Client: Which surface of the target does this minibinder cover? The target is a Pseudomonadota transcriptional regulator with an XRE-family helix-turn-helix domain.

Target sequence: MHITRSQPPHGMAISDDERAFFIALGGRIAQQRKAQAITQVELAEHLGVSQQAMNSFEKGRRRVPVSLLPVIAQTLQTTLDALVAQDAAPAPTATPKKRGPQKKIRQQIEQIEALPPAKQRAIAQVLDSMLAS

Starting binder: SEDEAVDAAIDNLLDGMDEEELAALAQVTVLLIEAVENGELEDYFGADSPAGRRRYRRFYRRARRTLRKVRIRRLARRQ

Predicted complex (target, then binder):
């Protein structure tokens, strides 16, 4: 049983440090991937891993093999130092997976709504084309 | 085919977009693709039925293709 729970860490030294490192690393990967508008599947394909494994890496549920870090940095147009730096990277704790439309999509829709109406219509036309039968 | 016609229509729409529009479209499209990959849009498409499953997979394919097209255009305009 490896459900060590989504509970906050207790200050356990080595296990907590390793987990915190990979959570922060995965968060930075996800952040930079999204900033470059690259999907999780696309990054997984570049790394030669499954999408499920890539999701686990980004969530910090699985350690990122050291051999993948240079490829990740190259793909995301960043450096190894930037990926491993302990900056103010997000550290999500057990985010629910099977929720409805997410806050992130709603927040992105709000950014689109701040555009002039003609620009909103242009974006909507592309989305409608993706939905066309 | 229908996919080719839709692909061409999307190309025409993207060619008329400026950088602000392309950036916003890229970001929302990434979020939609991830929602599909996490199974979060199955109810919207009715993916329990074969017809809904086909629409779901087609949307996913088109969204991924559109994102690549947007990325290429944004890179070309960095000149």
């Amino acid at each position: 049983m490896h459900i060590t729970r989504s509970q906050p860490p207790h200050g356990m030294a080595i296990s907590d440090d390793e987990r915190a490192f990979f959570i922060a690393l995965g968060g930075r990967i996800a952040q930079q991937r999204k900033a470059q508008a690259i999907t999780q599947v696309e990054l997984a394909e570049h790394l030669g891993v499954s999408q499920q494994a890539m999701n686990s890496f980004e969530k910090g549920r699985r350690r990122v093999p050291v051999s993948l870090l240079p490829v990740i940095a190259q793909t995301l147009q960043t450096t190894l130092d930037a990926l491993v730096a302990q900056d103010a990277a997000p550290a999500p704790t057990a985010t629910p997976k099977k929720r409805g439309p997410q806050k992130k999509i709603r927040q992105q829709i709000e950014q689109i709504e701040a555009l002039p109406p003609a620009k909103q219509r242009a974006i909507a036309q592309v989305l409608d084309s993706m939905l066309a039968s | 085919s229908e996919d080719e016609a839709v692909d061409a229509a999307i190309d025409n729409l993207l060619d008329g977009m400026d950088e602000e529009e392309l950036a916003a479209l890229a970001q929302v499209t990434v979020l939609l693709i991830e929602a599909v990959e996490n199974g979060e849009l199955e109810d919207y498409f009715g993916a329990d039925s074969p017809a809904g499953r086909r629409r779901y997979r087609r949307f996913y394919r088109r969204a991924r293709r559109t994102l690549r097209k947007v990325r290429i255009r944004r890179l070309a305009r960095r000149q």

Consultant: It covers two regions. One runs from target Arg33 to Glu42, mixing charged side chains with small ones such as Ala37 and Thr39. The other lies along the target's C-terminal helices, where Ile105, Val126, Met130 and Leu131 offer hydrophobic surface alongside Lys104 and Lys119. Binder helices 2 and 4 reach both regions, while helices 1 and 3 meet the C-terminal one. Every structure and binding verdict here comes from computation, with no measurement behind it.

Client: What happens with Gln27Asn and Arg62Val together?

Consultant: Binder Gln27, in helix 2, hydrogen-bonds to target Gln108. Arg62, in helix 4, rests on target Met130 and bonds to the Ala132 backbone. The mutant is predicted to bind more weakly, so the start remains the running best. Its placement is too uncertain to assign contacts. Shorter side chains may lose those bonds, but neither mutation can be singled out.

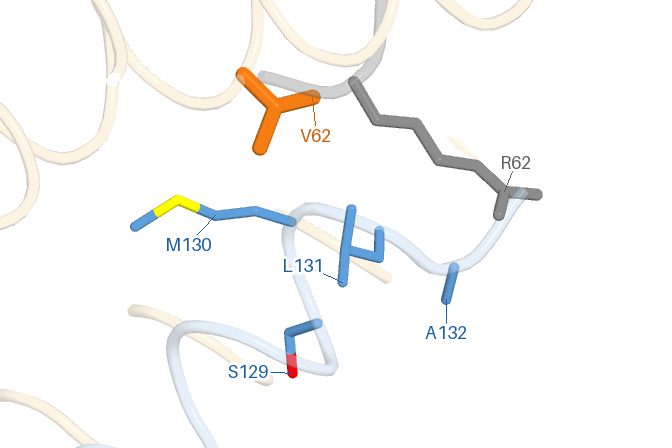
Arg62Val near target Met130 and Ala132, with the old side chain gray, the new one orange and target residues blue. These views use one predicted model apiece and draw its polar contacts as dashes; some don't hold up in repeat predictions, and the text doesn't count them.

Client: And Leu14Lys?

Consultant: Leu14, in helix 1, only grazes target Val126. This is a poorer predicted binder than the start, with no reliable docked arrangement. So slight a contact explains little, though leucine might support the binder's own fold.

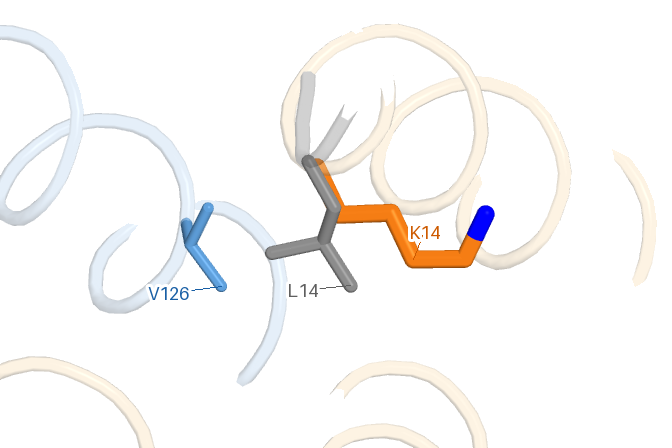
Leu14Lys beside target Val126.

Client: What about Leu14Tyr?

Consultant: It replaces the same leucine at the edge of target Val126. Predicted binding is again weaker, and the placement again uncertain. Since both a charged and an aromatic replacement fare badly, the position may need a compact hydrophobic residue.

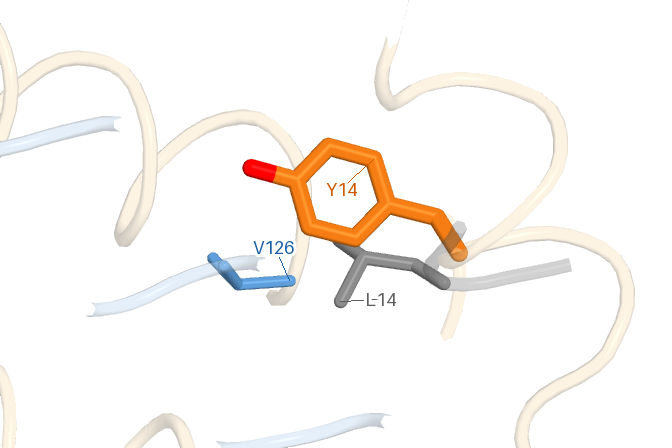
Leu14Tyr beside target Val126.

Client: How do Glu34Asp and Tyr44Glu fare together?

Consultant: Binder Glu34, in helix 2, forms a salt bridge with target Arg33, while Tyr44, in helix 3, brushes target Leu131. The mutant is predicted to bind far more tightly and becomes the running best. Asp34 keeps the bridge and adds contact with target Gln40, including a backbone hydrogen bond, and Glu44 meets target Gln102. Binder Val28, Val30 and Asn38 also gain target Leu127, Thr39 and Gln40, respectively. The shorter acid may draw helix 2 closer, and glutamate may suit the lysine-rich stretch nearby, but their contributions cannot be separated.

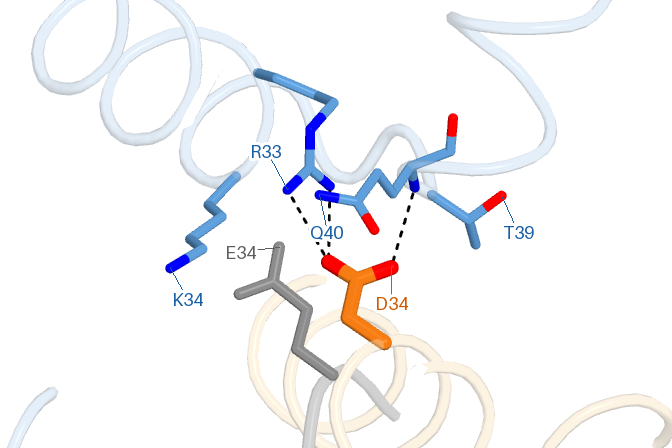
Glu34Asp among target Arg33, Lys34, Thr39 and Gln40.

Client: What does Leu13Gln do on that background?

Consultant: Leu13, in helix 1, lies against target Gln125 and Val126. Predicted binding is essentially unchanged, so leucine stays. Glutamine retains Val126 and hydrogen-bonds to target Ser129 and the Gln125 backbone. Those bonds may merely repay the cost of taking an amide out of water.

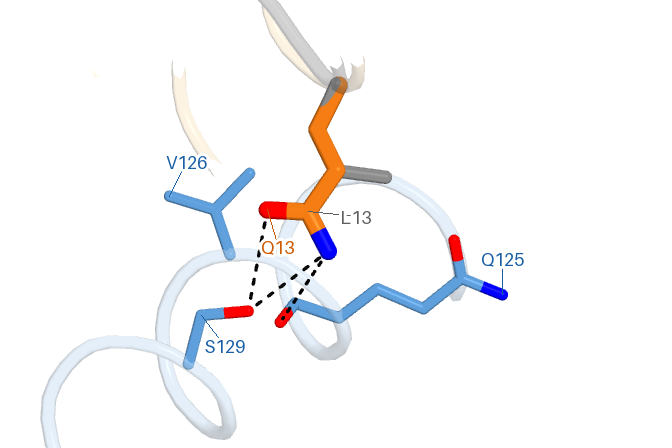
Leu13Gln with target Gln125, Val126 and Ser129.

Client: And Leu31Glu?

Consultant: In the running best, Leu31 of helix 2 touches target Lys34 and Gln108. The mutant is a better predicted binder, and Glu31 is carried forward. It stays against Lys34 and adds a salt bridge there, probably because glutamate offers both a short hydrocarbon stem and a complementary charge. Binder Val30 also reaches Lys34, while binder Glu40 and Glu44 gain contacts with target Lys104.

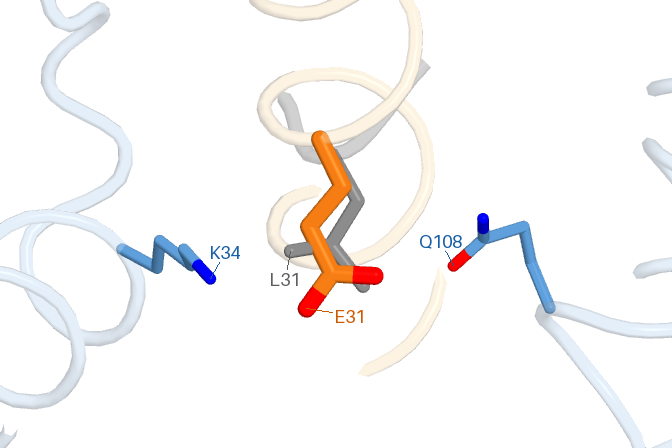
Leu31Glu with target Lys34 and Gln108.

Client: What about Leu41Asp?

Consultant: Leu41, in helix 3, leans on target Lys104. The prediction hardly moves, and the mutation is left behind. Aspartate touches Lys104 without forming a salt bridge, and binder Glu40 loses its backbone hydrogen bond to that lysine. Simply putting an acid near a lysine seems insufficient.

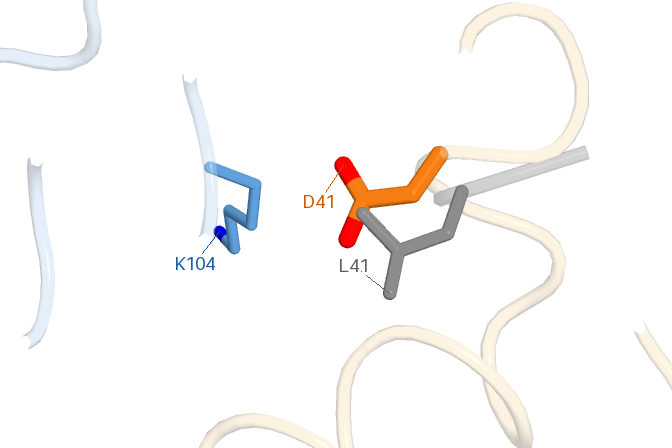
Leu41Asp beside target Lys104.

Client: How does Val30Asp compare?

Consultant: Val30, in helix 2, nestles among target Lys34, Ala37, Ile38 and Thr39. This mutant is predicted to bind far more weakly. The binder shifts, Asp30 finds no lasting partner, and binder Glu31 and Ile33 lose target Lys34 and Thr39, respectively. Burying a charge in this snug site is probably too costly.

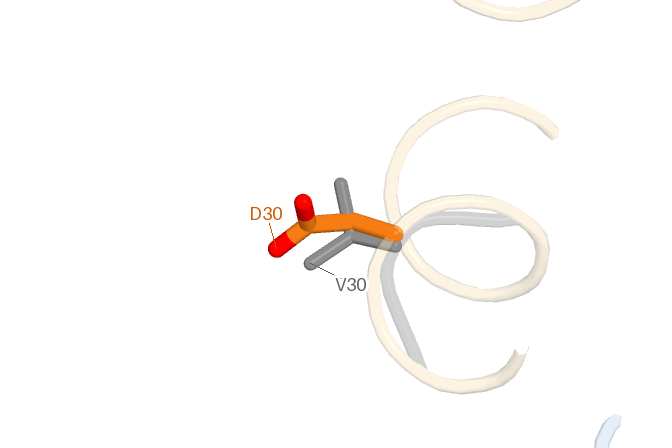
Val30Asp, with the old binder overlaid on the new pose and no target residue near enough to draw.

Client: What of Asn38Ser with Glu44Tyr?

Consultant: Binder Asn38, in helix 2, hydrogen-bonds to target Gln40 and Gln51, and Glu44 now has a salt bridge with target Lys104. The pair gives a poorer predicted binder. Ser38 scarcely reaches Gln51, the restored tyrosine only skims target Pro101, and binder Glu40 loses its bond to Lys104. Lost polar links in either region could be responsible.

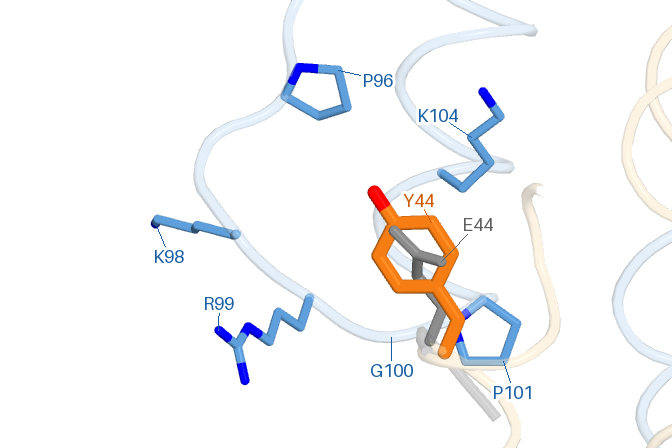
Glu44Tyr near target Gly100, Pro101 and Lys104.

Client: And Ile33Val with Arg62Glu?

Consultant: Ile33, in helix 2, contacts target Thr39. Binder Arg62 lies along target Met130 and bonds to the backbones of Met130 and Ala132. Binding is predicted to weaken. Val33 still touches Thr39 and Glu62 still touches Met130, but the backbone bonds vanish, and binder Val30 loses Thr39. Glutamate cannot donate hydrogen bonds to carbonyls, a plausible cause, although the smaller valine may contribute.

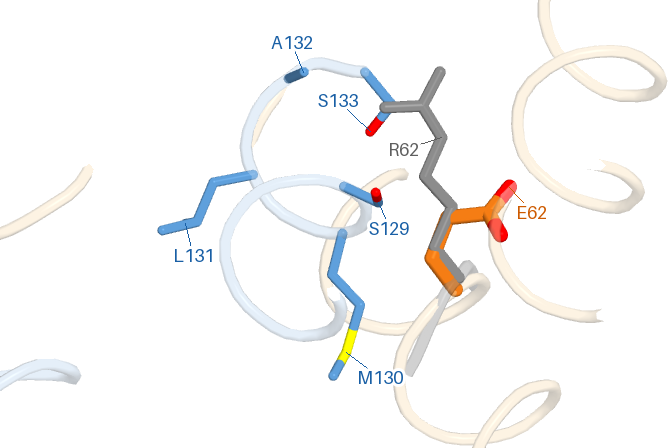
Arg62Glu beside target Ser129 through Ser133.

Client: What does Arg58Ala do?

Consultant: Arg58, in helix 4, also bonds to the backbone of target Ala132. The mutant is predicted to bind about as tightly as the running best, which stays in place. Alanine makes no persistent target contact, and binder Val6 loses target Ser129. The arginine's bond appears dispensable, perhaps because Arg62 holds the same stretch.

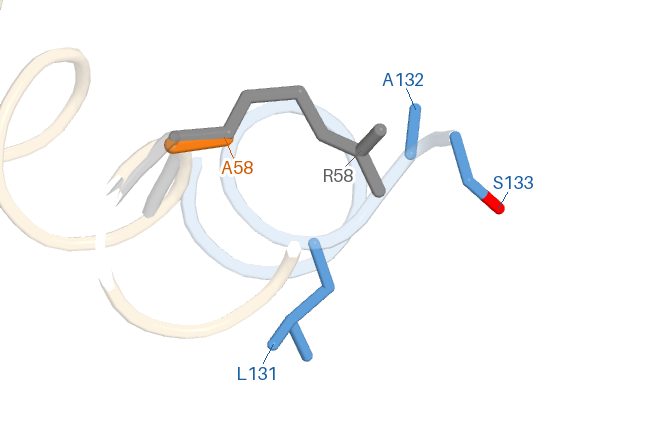
Arg58Ala near target Leu131, Ala132 and Ser133.

Client: How about Ile33Tyr?

Consultant: Binder Ile33 sits against target Thr39. With tyrosine there, the design is predicted to bind more weakly. The ring keeps that contact, while binder Glu40 loses its bond to target Lys104. The local contacts offer no clear explanation, though extra bulk might disturb how the binder sits.

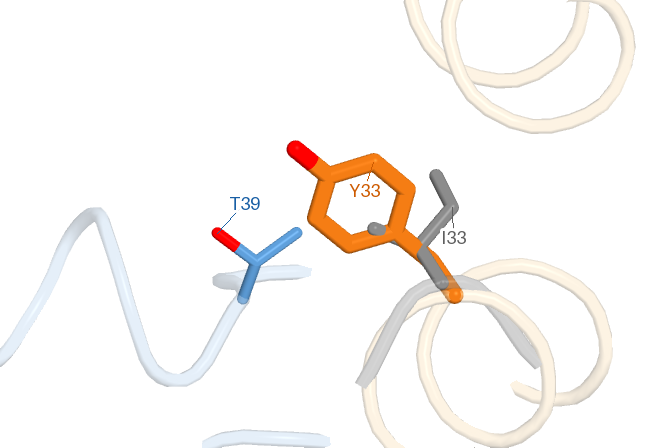
Ile33Tyr beside target Thr39.

Client: And Glu31Arg with Phe59Leu?

Consultant: Binder Glu31 pairs with target Lys34, and Phe59, in helix 4, fits against target Ile105, Met130 and Leu131. The result is a poorer predicted binder. Arg31 gains a hydrogen bond to target Gln111 but puts positive charge beside Lys34, while Leu59 no longer reaches Ile105. Repulsion, reduced hydrophobic contact or both could explain it.

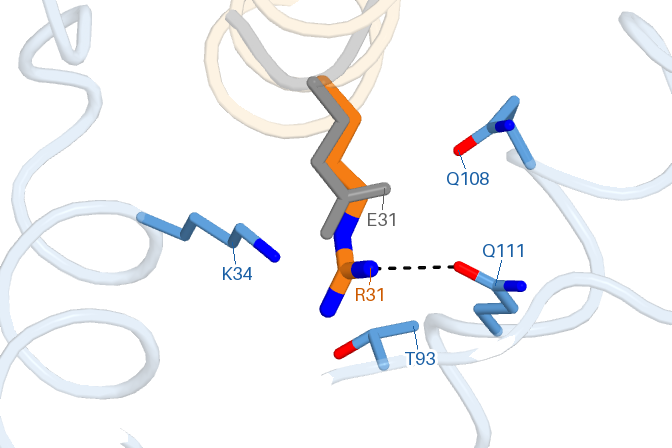
Glu31Arg with target Lys34, Gln108 and Gln111.

Client: What happens with Glu21Leu?

Consultant: Glu21, early in helix 2, touches target Lys119. Predicted binding stays level, so glutamate remains. Leucine keeps Lys119 and adds target Ile123, but binder Glu20 loses its close fit against Lys119, and Glu40 its bond to target Lys104. The gains and losses may cancel.

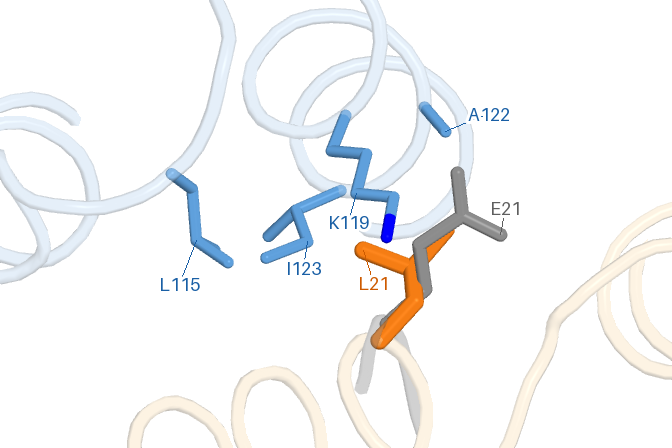
Glu21Leu among target Leu115, Lys119, Ala122 and Ile123.

Client: What about Val30Leu?

Consultant: Binder Val30 occupies the site formed by target Lys34, Ala37, Ile38 and Thr39. Leucine makes a far poorer predicted binder. It loses Ile38, and binder Asp34 loses its hold on target Gln40, including the backbone bond. Hydrophobicity alone seems inadequate, since the longer side chain may prop helix 2 away from the target.

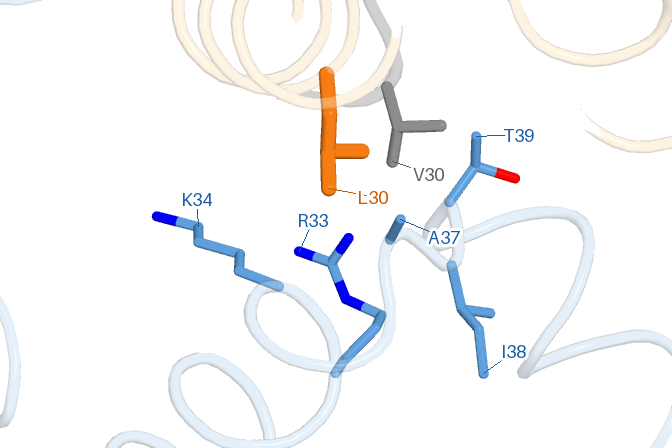
Val30Leu with target Lys34, Ala37, Ile38 and Thr39.

Client: And Val30Tyr?

Consultant: This replaces the same valine between target Lys34 and the Ala37 to Thr39 loop. The mutant is predicted to bind much more weakly. Tyrosine touches the loop and hydrogen-bonds to target Arg33 and the Ile38 backbone. Other contacts appear too, but binder Glu31 loses its bridge to Lys34, and binder Leu32 loses target Ile105. The ring probably forces a rearrangement that the new bonds cannot repay.

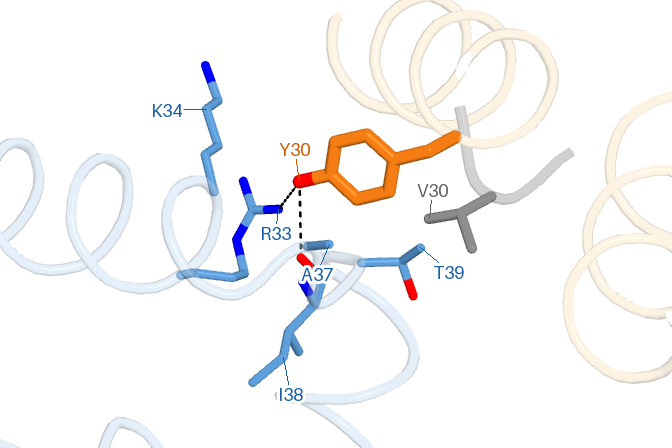
Val30Tyr with target Arg33, Lys34, Ala37, Ile38 and Thr39.

Client: How does Leu25Phe fare?

Consultant: Leu25, in helix 2, meets target Ile123 and Val126. Weaker binding is predicted. Phenylalanine retains only Ile123, and despite some gains elsewhere, binder Ile10, Met17 and Glu20 lose target Ser129, Ala122 and Leu115, respectively. A rigid ring may fit this helical face less well than leucine.

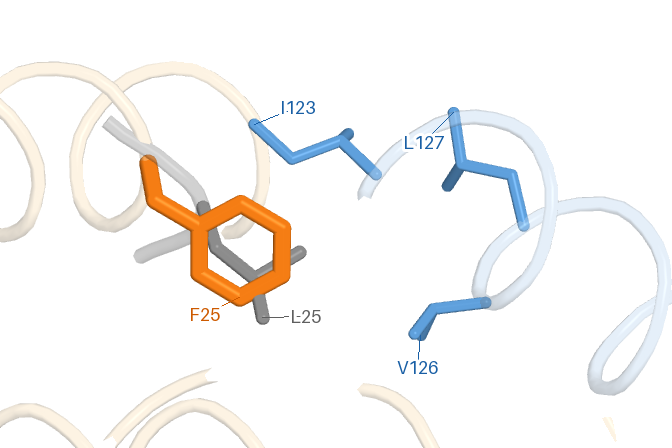
Leu25Phe near target Ile123, Val126 and Leu127.

Client: What about Phe59Tyr with Arg62Lys?

Consultant: Binder Phe59 contacts target Ile105, Met130 and Leu131, while Arg62 bonds to the target backbone at Met130 and Ala132. This mutant is a poorer predicted binder. Both new residues still touch Met130, but Tyr59 loses Ile105 and Lys62 lacks the backbone bonds. The hydroxyl may suit the hydrophobic patch badly, and lysine may not reproduce arginine's spread of hydrogen-bond donors. Neither effect is isolated.

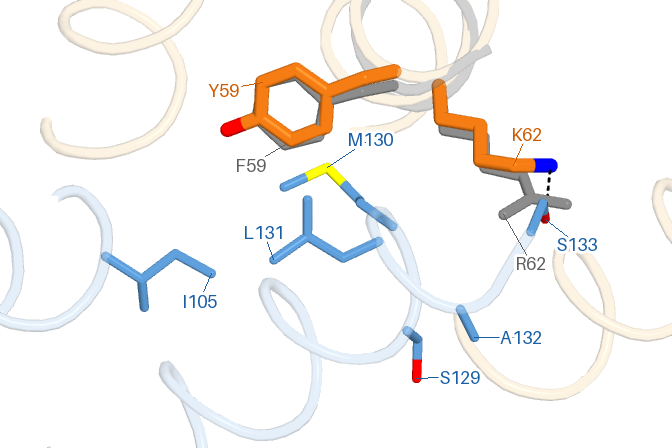
Arg62Lys and Phe59Tyr with target Ile105, Met130, Leu131 and Ala132.

Client: Which design is best overall?

Consultant: The one carrying Leu31Glu, Glu34Asp and Tyr44Glu. It is predicted to bind far more tightly than the start, and its interface is modelled with confidence.

Final binder: SEDEAVDAAIDNLLDGMDEEELAALAQVTVELIDAVENGELEDEFGADSPAGRRRYRRFYRRARRTLRKVRIRRLARRQ

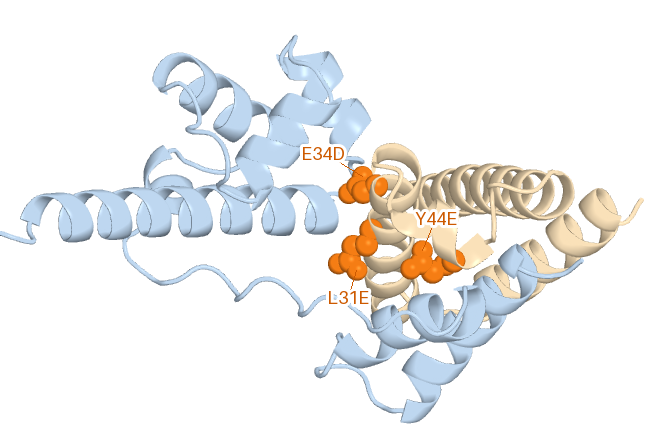
The whole final complex, with the target pale blue, the binder pale orange and side chains that differ from the start as orange spheres.

Client: So what does this target want from a binder?

Consultant: The predictions favor a small, branched hydrophobic residue at binder position 30, where valine far outdoes aspartate, leucine and tyrosine. They also favor acids placed to form salt bridges: binder Glu31 with target Lys34, Asp34 with target Arg33, and Glu44 with target Lys104. Only Glu31 shows its benefit in isolation.

They favor keeping aliphatic side chains at binder Leu14, Leu25 and Ile33. Paired mutations suggest, less firmly, keeping Phe59 against the hydrophobic patch, Arg62 on the target's C-terminal backbone, and Asn38 by target Gln40 and Gln51. Binder positions 13, 21, 41 and 58 tolerate the replacements tried. The predictions argue against aromatic rings at 14, 25, 30 and 33, lysine at 14, probably positive charge at 31, and new hydrogen bonds that come at the expense of the close fit around Val30.